A tyrosine on one of the target's helices is the landmark of this site, with glutamates around it and loops close by. The target is a thioredoxin-like fold domain-containing protein from Candidatus Micrarchaeota, and its partner is a 93-residue minibinder. Nobody has measured binding here: every structure and outcome is a computed prediction.

Target sequence: MDPIFIEVITSPNCPHSPKALKVAREIITKCKFPVILQESSIITEEGQIRAYEFNVDSTPAILINGRVAFVGVPTADELRNAVMEVKEKEEDRNTYFF

Starting binder: HLTRREQAIRLKAKLHRHAEELPRRLDKAARRGQISRSFAEEKSREARALKREVERAPIDLDKVRAIRRKLAAVAKEFLIKLFAYNAAERANR

Predicted structure:
């Protein structure tokens, strides 16, 4: 079962960045499939490159499987729904050619 | 399963695209008043120098990663100013 990757791009001194991480942690425990959460802070080399690569204009930004899904802090339901949409699209592709 | 050589080739190509794109993004941000013109010019010179470093770099993962660190630092300086501008704009609305 392939995991879903959630990446939260953060910056220091951003009051909303911790809130986005909290929302992401909350939805991980409710998914019936593996979800990997990664924080990419712009204080790190990786976060700098990731934020630049995806044209992130402000933090927090939430990526799901390498695509920007949110800028700012979504509700848990909004994030869960976005994750479920990605998971469903992957399952439809795999099932179609079985 | 990529070899170190294959990783270096892919990273080199990625860094070339990023270094080539950065002056245009800096110029756009300066035209929008998000960064100063002098800052944009300074970082554009650095980005063009990094593009040349990438072009002449040997296919060696450690050496290409060293260039990645330099490019990331230029990107960080830009992103910090961009994020500060956007935060101030939200506070004034």
């Amino acid at each position: 079962m392939d995991p879903i990757f959630i990446e939260v791009i953060t910056s220091p001194n951003c009051p909303h960045s911790p809130k986005a991480l909290k929302v992401a942690r909350e939805i991980i425990t409710k998914c019936k499939f593996p979800v990997i959460l990664q924080e990419s802070s712009i204080i790190t080399e990786e976060g700098q490159i990731r934020a630049y690569e995806f044209n992130v204009d402000s933090t927090p930004a939430i990526l799901i499987n390498g695509r920007v899904a949110f800028v700012g802090v979504p509700t848990a339901d909004e994030l869960r729904n976005a994750v479920m949409e990605v998971k469903e699209k992957e399952e439809d592709r795999n099932t179609y050619f079985f | 399963h990529l070899t170190r050589r294959e990783q270096a080739i892919r990273l080199k190509a990625k860094l070339h695209r990023h270094a080539e794109e950065l002056p245009r993004r800096l110029d756009k941000a300066a035209r929008r008043g998000q960064i100063s013109r002098s800052f944009a010019e300074e970082k554009s010179r650095e980005a063009r120098a990094l593009k040349r470093e990438v072009e002449r770099a040997p296919i060696d993962l450690d050496k290409v990663r060293a260039i990645r660190r330099k490019l990331a630092a230029v990107a960080k300086e830009f992103l910090i100013k961009l994020f500060a501008y956007n935060a101030a704009e939200r506070a004034n609305r």

The binder's first and third helices meet around the target's Tyr52, and the third runs on to the target loop containing Asp57. Each variant is made from the best design so far, called the parent sequence, and compared with it.

Problem: The binder's Leu79, in helix 3, rests against the target's Gln48 and Ala51. In which direction does L79F push predicted binding?

Solution: Steeply downward. The binder can no longer be placed reliably on the target. A rigid ring may be too bulky for the space leucine fills.

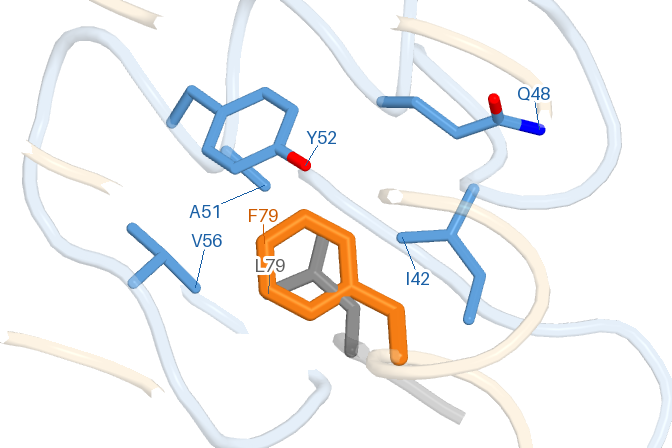
L79F, with the old side chain in gray, the new one in orange, and target residues Ile42, Gln48, Ala51, Tyr52 and Val56 in blue. Throughout, dashed lines are the polar contacts of just the one model drawn; the text follows the consensus of the predictions, so the two can differ.

Problem: In helix 1, Leu22 touches the target's Tyr52 and hydrogen-bonds to it through its own backbone. In helix 3, Asn86 bonds to the backbone of the target's Asp57. What does L22R+N86H do to the interaction?

Solution: It loosens the predicted interaction greatly, leaving no trustworthy arrangement to inspect. Either swap could be disrupting its old contacts.

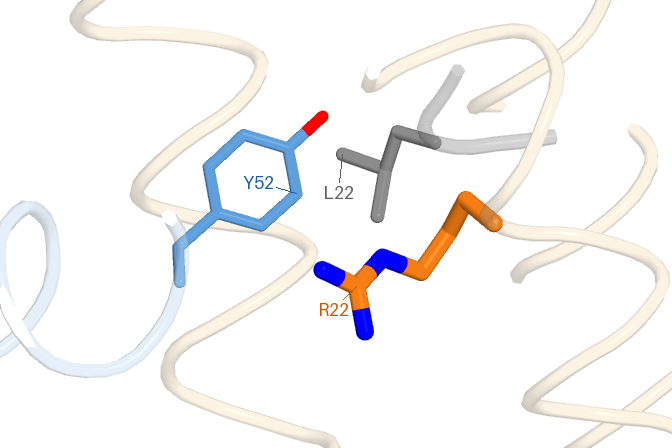
L22R beside the target's Tyr52.

Problem: Glu21, in binder helix 1, only grazes the target's Tyr52. If we make E21I, do we lose affinity?

Solution: Yes, predicted affinity falls sharply, and the binder's position becomes uncertain. Such a faint original contact does not explain so large a loss.

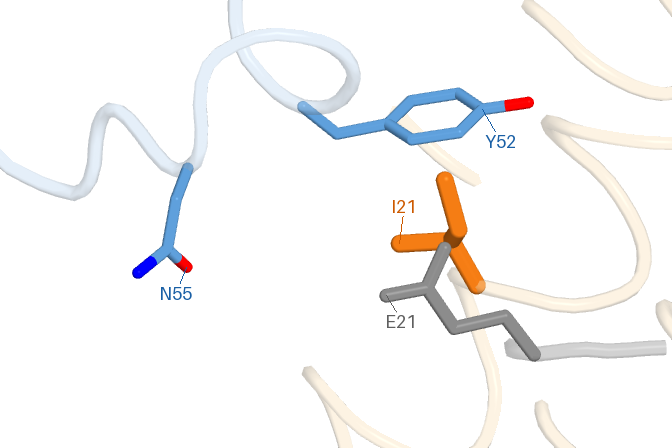
E21I with the target's Tyr52 and Asn55.

Problem: Along binder helix 3, Lys76 lies against the target's Gln48, and Leu82 against its Asp57. Is the K76A+L82F variant predicted to be the better binder?

Solution: No, it is predicted to be much worse, with no dependable docking. One side chain shrinks while the other grows, and this variant cannot separate their effects.

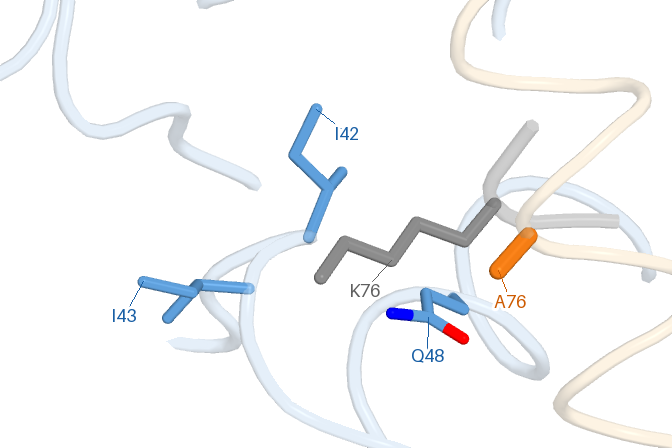
K76A with the target's Ile42, Ile43 and Gln48.

Problem: L82F alone changes the leucine next to the target's Asp57 and leaves the binder's Lys76 in place. Which way does it push binding?

Solution: Far downward in the prediction, again without a settled complex. This swap is enough to do the damage, perhaps because a broad ring fits poorly against the loop.

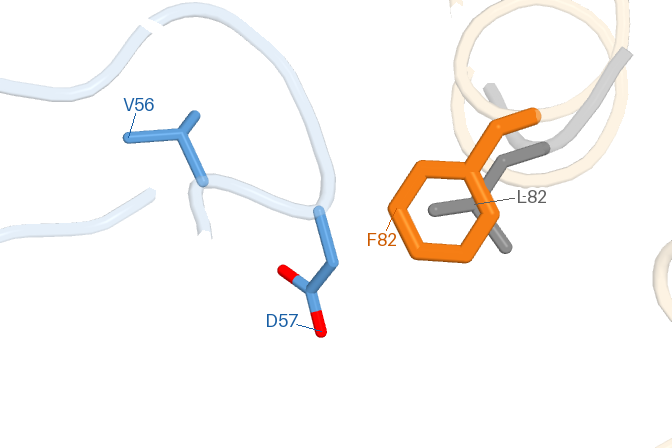
L82F near the target's Val56 and Asp57.

Problem: His18, in binder helix 1, touches the target's Tyr52 and Glu53, and its backbone bonds to the tyrosine. Arg68, in helix 3, forms salt bridges with the target's Glu45 and Glu46 and leans on its Ile49. What does H18Y+R68I do to the interaction?

Solution: It loosens the modelled interaction severely, and no reliable placement emerges. Isoleucine cannot form salt bridges, which is a plausible cause, but the larger ring at position 18 may also contribute.

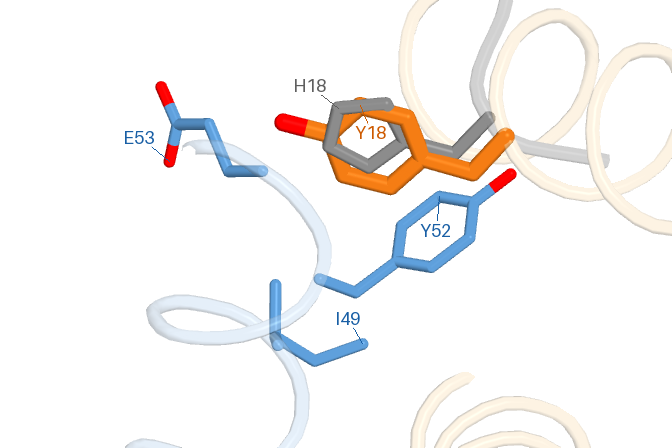
H18Y with the target's Ile49, Tyr52 and Glu53.

Problem: Lys14, in binder helix 1, forms a salt bridge with the target's Glu53. If we make K14E, do we lose affinity?

Solution: No, predicted affinity is about the same, although two negative charges now sit close together. The bridge apparently contributes little, perhaps because water screens it. The starting design remains the parent sequence.

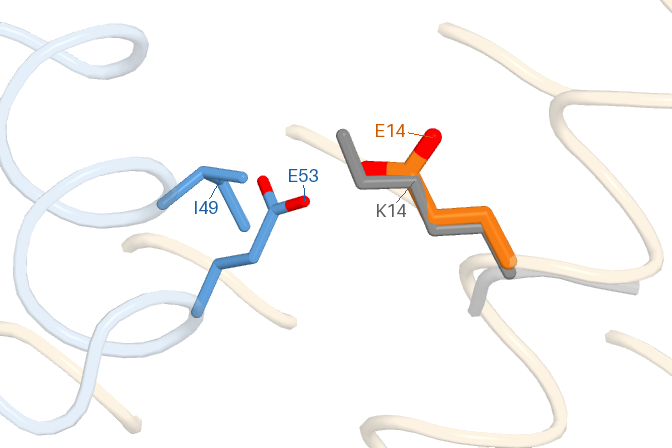
K14E with the target's Ile49 and Glu53.

Problem: Phe78, in binder helix 3, has no consistent contact with the target. Is the F78Y variant predicted to be the better binder?

Solution: Yes, it is predicted to be better, and it becomes the parent sequence. Tyr78 just brushes the target's Tyr52. Its hydroxyl may suit the edge of the interface, though so light a touch leaves the gain largely unexplained.

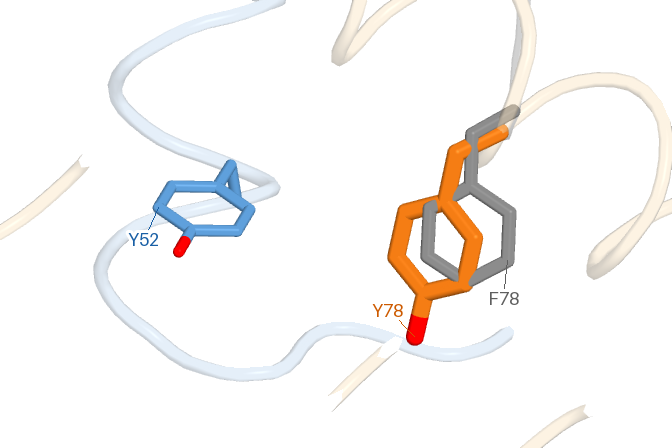
F78Y beside the target's Tyr52.

Problem: In binder helix 3, Arg65 skims the target's Glu45, while Lys76 meets its Gln48. In which direction does R65K+K76L push binding?

Solution: Strongly downward, by prediction. Both new residues keep those contacts, but the binder's Arg68 comes away from the target's Ile49. That hints at a local shift, which cannot be assigned to either swap from this variant alone.

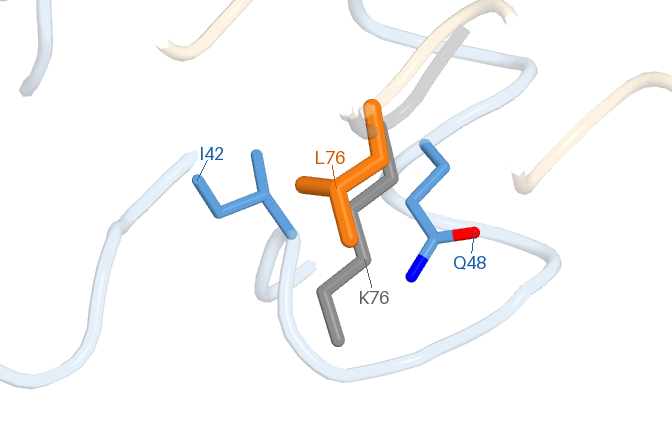
K76L with the target's Ile42 and Gln48.

Problem: The binder's Leu22 and Leu82 sit against the target's Tyr52 and Asp57, respectively. What does L22I+L82I do to the interaction?

Solution: It greatly loosens the predicted interaction, and the docking becomes unreliable. Isoleucine has leucine's size but branches nearer the backbone, so shape may matter at one or both helical positions.

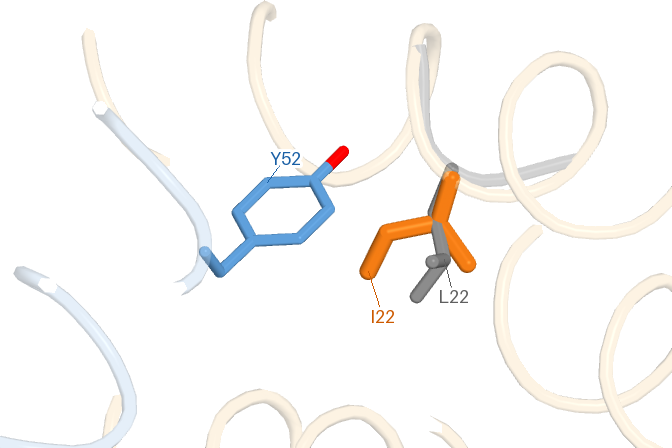
L22I near the target's Tyr52, with the variant overlaid on the parent sequence's pose.

Problem: Phe83, in binder helix 3, nestles among the target's Ile42, Val56, Asp57, Ser58 and Thr59, while the binder's Lys14 pairs with target Glu53. If we make K14E+F83H, do we lose affinity?

Solution: Yes, computed affinity drops steeply, with no convincing complex. K14E was tolerated in an earlier parent sequence, so suspicion falls on F83H, although it is not tested alone. A smaller, more polar ring may fill this niche poorly.

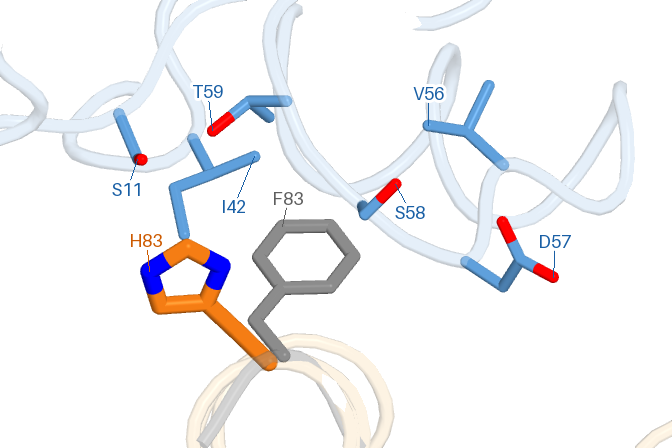
F83H overlaid on the parent sequence's pose, with the target's Ser11, Ile42 and Val56 through Thr59.

Problem: The binder's His18 contacts the target's Tyr52 and Glu53, with a backbone hydrogen bond to the former. Is the H18M variant predicted to be the better binder?

Solution: Yes, it is predicted to be better, and H18M joins F78Y in the parent sequence. Met18 lies against the target's Ile49 and Tyr52. The backbone bond and the Glu53 contact disappear, while the binder's Glu21 gains a hydrogen bond to Tyr52. A flexible, nonpolar chain may suit this hydrophobic patch, at least in this background.

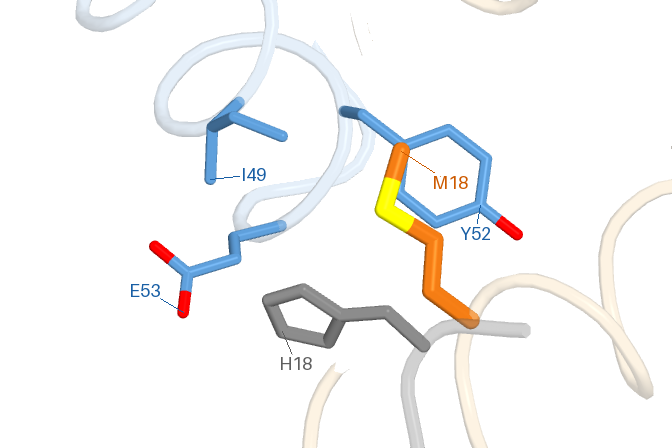
H18M with the target's Ile49, Tyr52 and Glu53.

Problem: In binder helix 3, Ala75 touches the target's Tyr52, and Phe83 occupies the niche between target Ile42 and the Asp57 loop. In which direction does A75I+F83Y push binding?

Solution: Upward in the prediction, so both swaps are carried forward. Ile75 reaches the target's Gln48 as well as Tyr52. Tyr83 keeps the old ring's contacts and adds a hydrogen bond to the backbone of target Val56. Elsewhere in the binder, Met18 gains a backbone bond to Tyr52, and Leu79 leaves the target's Gln48 and Ala51. Fuller packing and new hydrogen bonding could both help, so neither swap gets sole credit.

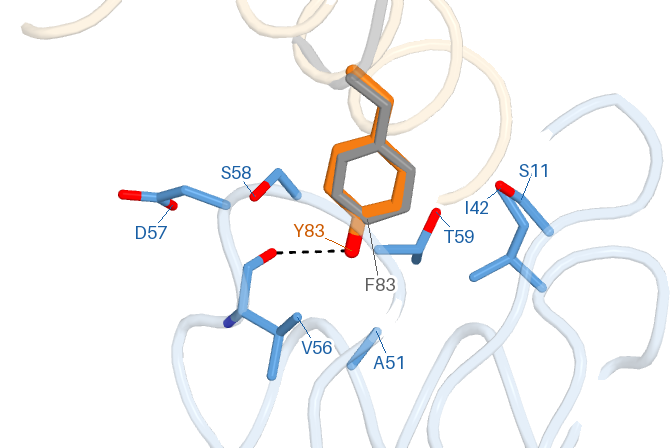
F83Y among the target's Ser11, Ile42, Ala51 and Val56 through Thr59.

Problem: The binder's Met18 covers the target's Ile49 and Tyr52, and its Leu82 adjoins target Asp57. What does M18K+L82R do to the interaction?

Solution: It loosens the predicted interaction a great deal. Lys18 keeps methionine's contacts and Arg82 even adds a salt bridge to Asp57, but the binder's Lys14 loses its bridge to target Glu53. A charge on the hydrophobic patch may be costly, or position 82 may need leucine's shape.

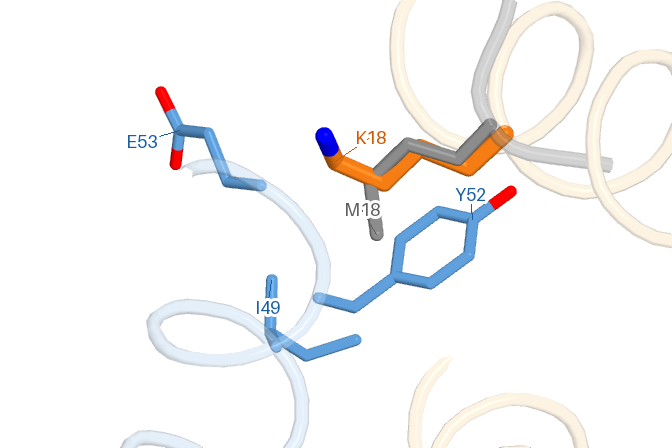
M18K with the target's Ile49, Tyr52 and Glu53.

Problem: M18H restores the original histidine where methionine meets the target's Ile49 and Tyr52. If we make this swap, do we lose affinity?

Solution: No, predicted affinity is roughly kept, and Met18 stays in the parent sequence. His18 holds on to Tyr52 and trades Ile49 for target Glu53, while the binder's Leu79 regains target Gln48. Methionine's earlier advantage seems to depend on the surrounding residues.

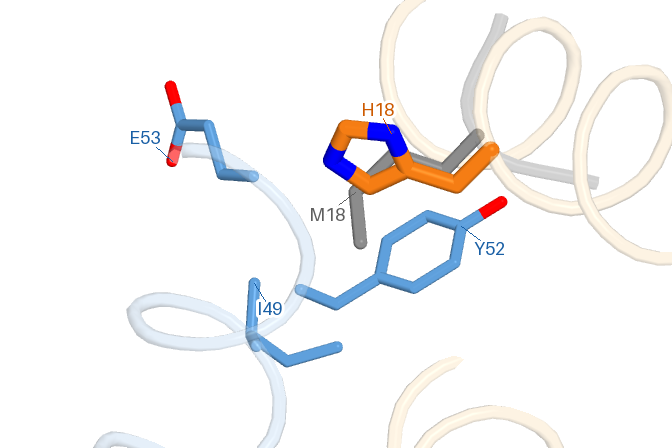
M18H with the target's Ile49, Tyr52 and Glu53.

Problem: The binder's Lys76 still rests on the target's Gln48. Is the K76L variant predicted to be the better binder here?

Solution: No, it is predicted to be comparable, and the swap is not kept. Leu76 touches the target's Ile42 as well as Gln48, and the charge seems dispensable. The loss with R65K+K76L may therefore reflect R65K, the combination, or the different parent sequence.

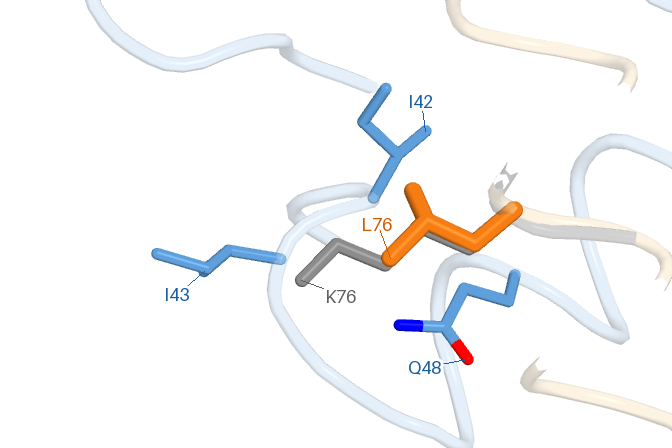
K76L with the target's Ile42, Ile43 and Gln48.

The best design overall carries H18M+A75I+F78Y+F83Y. It is predicted to bind far better than the starting design, with a confidently modelled interface.

Final binder: HLTRREQAIRLKAKLHRMAEELPRRLDKAARRGQISRSFAEEKSREARALKREVERAPIDLDKVRAIRRKLAAVIKEYLIKLYAYNAAERANR

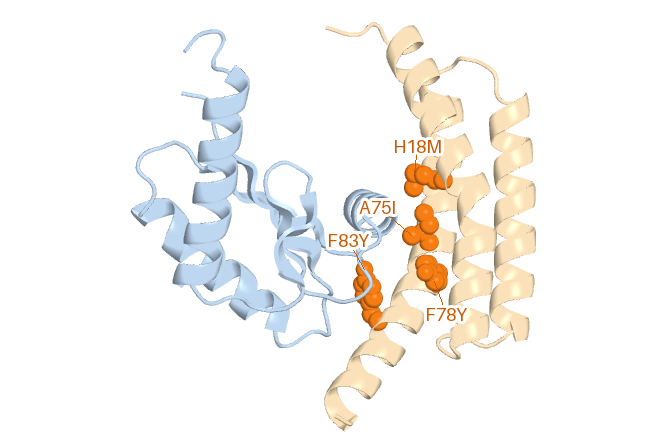
The final complex, with the target in pale blue, the binder in pale orange, and the side chains changed by H18M+A75I+F78Y+F83Y as orange spheres.

What does this target want from a binder? The predictions favor surrounding its Tyr52 with leucine at binder position 22, methionine or histidine at 18, isoleucine at 75 and tyrosine at 78, while the binder's Arg25 hydrogen-bonds to that tyrosine's backbone and to target Asn55. At the Asp57 loop they favor a large aromatic at binder position 83, with tyrosine, tested alongside Ile75, adding a backbone bond. The binder's Asn86 and Arg90 also bond to this loop, and its Arg68 answers the target's Glu45 and Glu46, though none of these is tested alone.

Positive charge looks optional at binder positions 14 and 76. The predictions disfavor phenylalanine in place of leucine at 79 or 82, and isoleucine in place of Glu21. Every variant that replaces Leu22 or Leu82 fares much worse, even one that gains a salt bridge, so although most carry a second swap, the predictions favor leaving both leucines alone.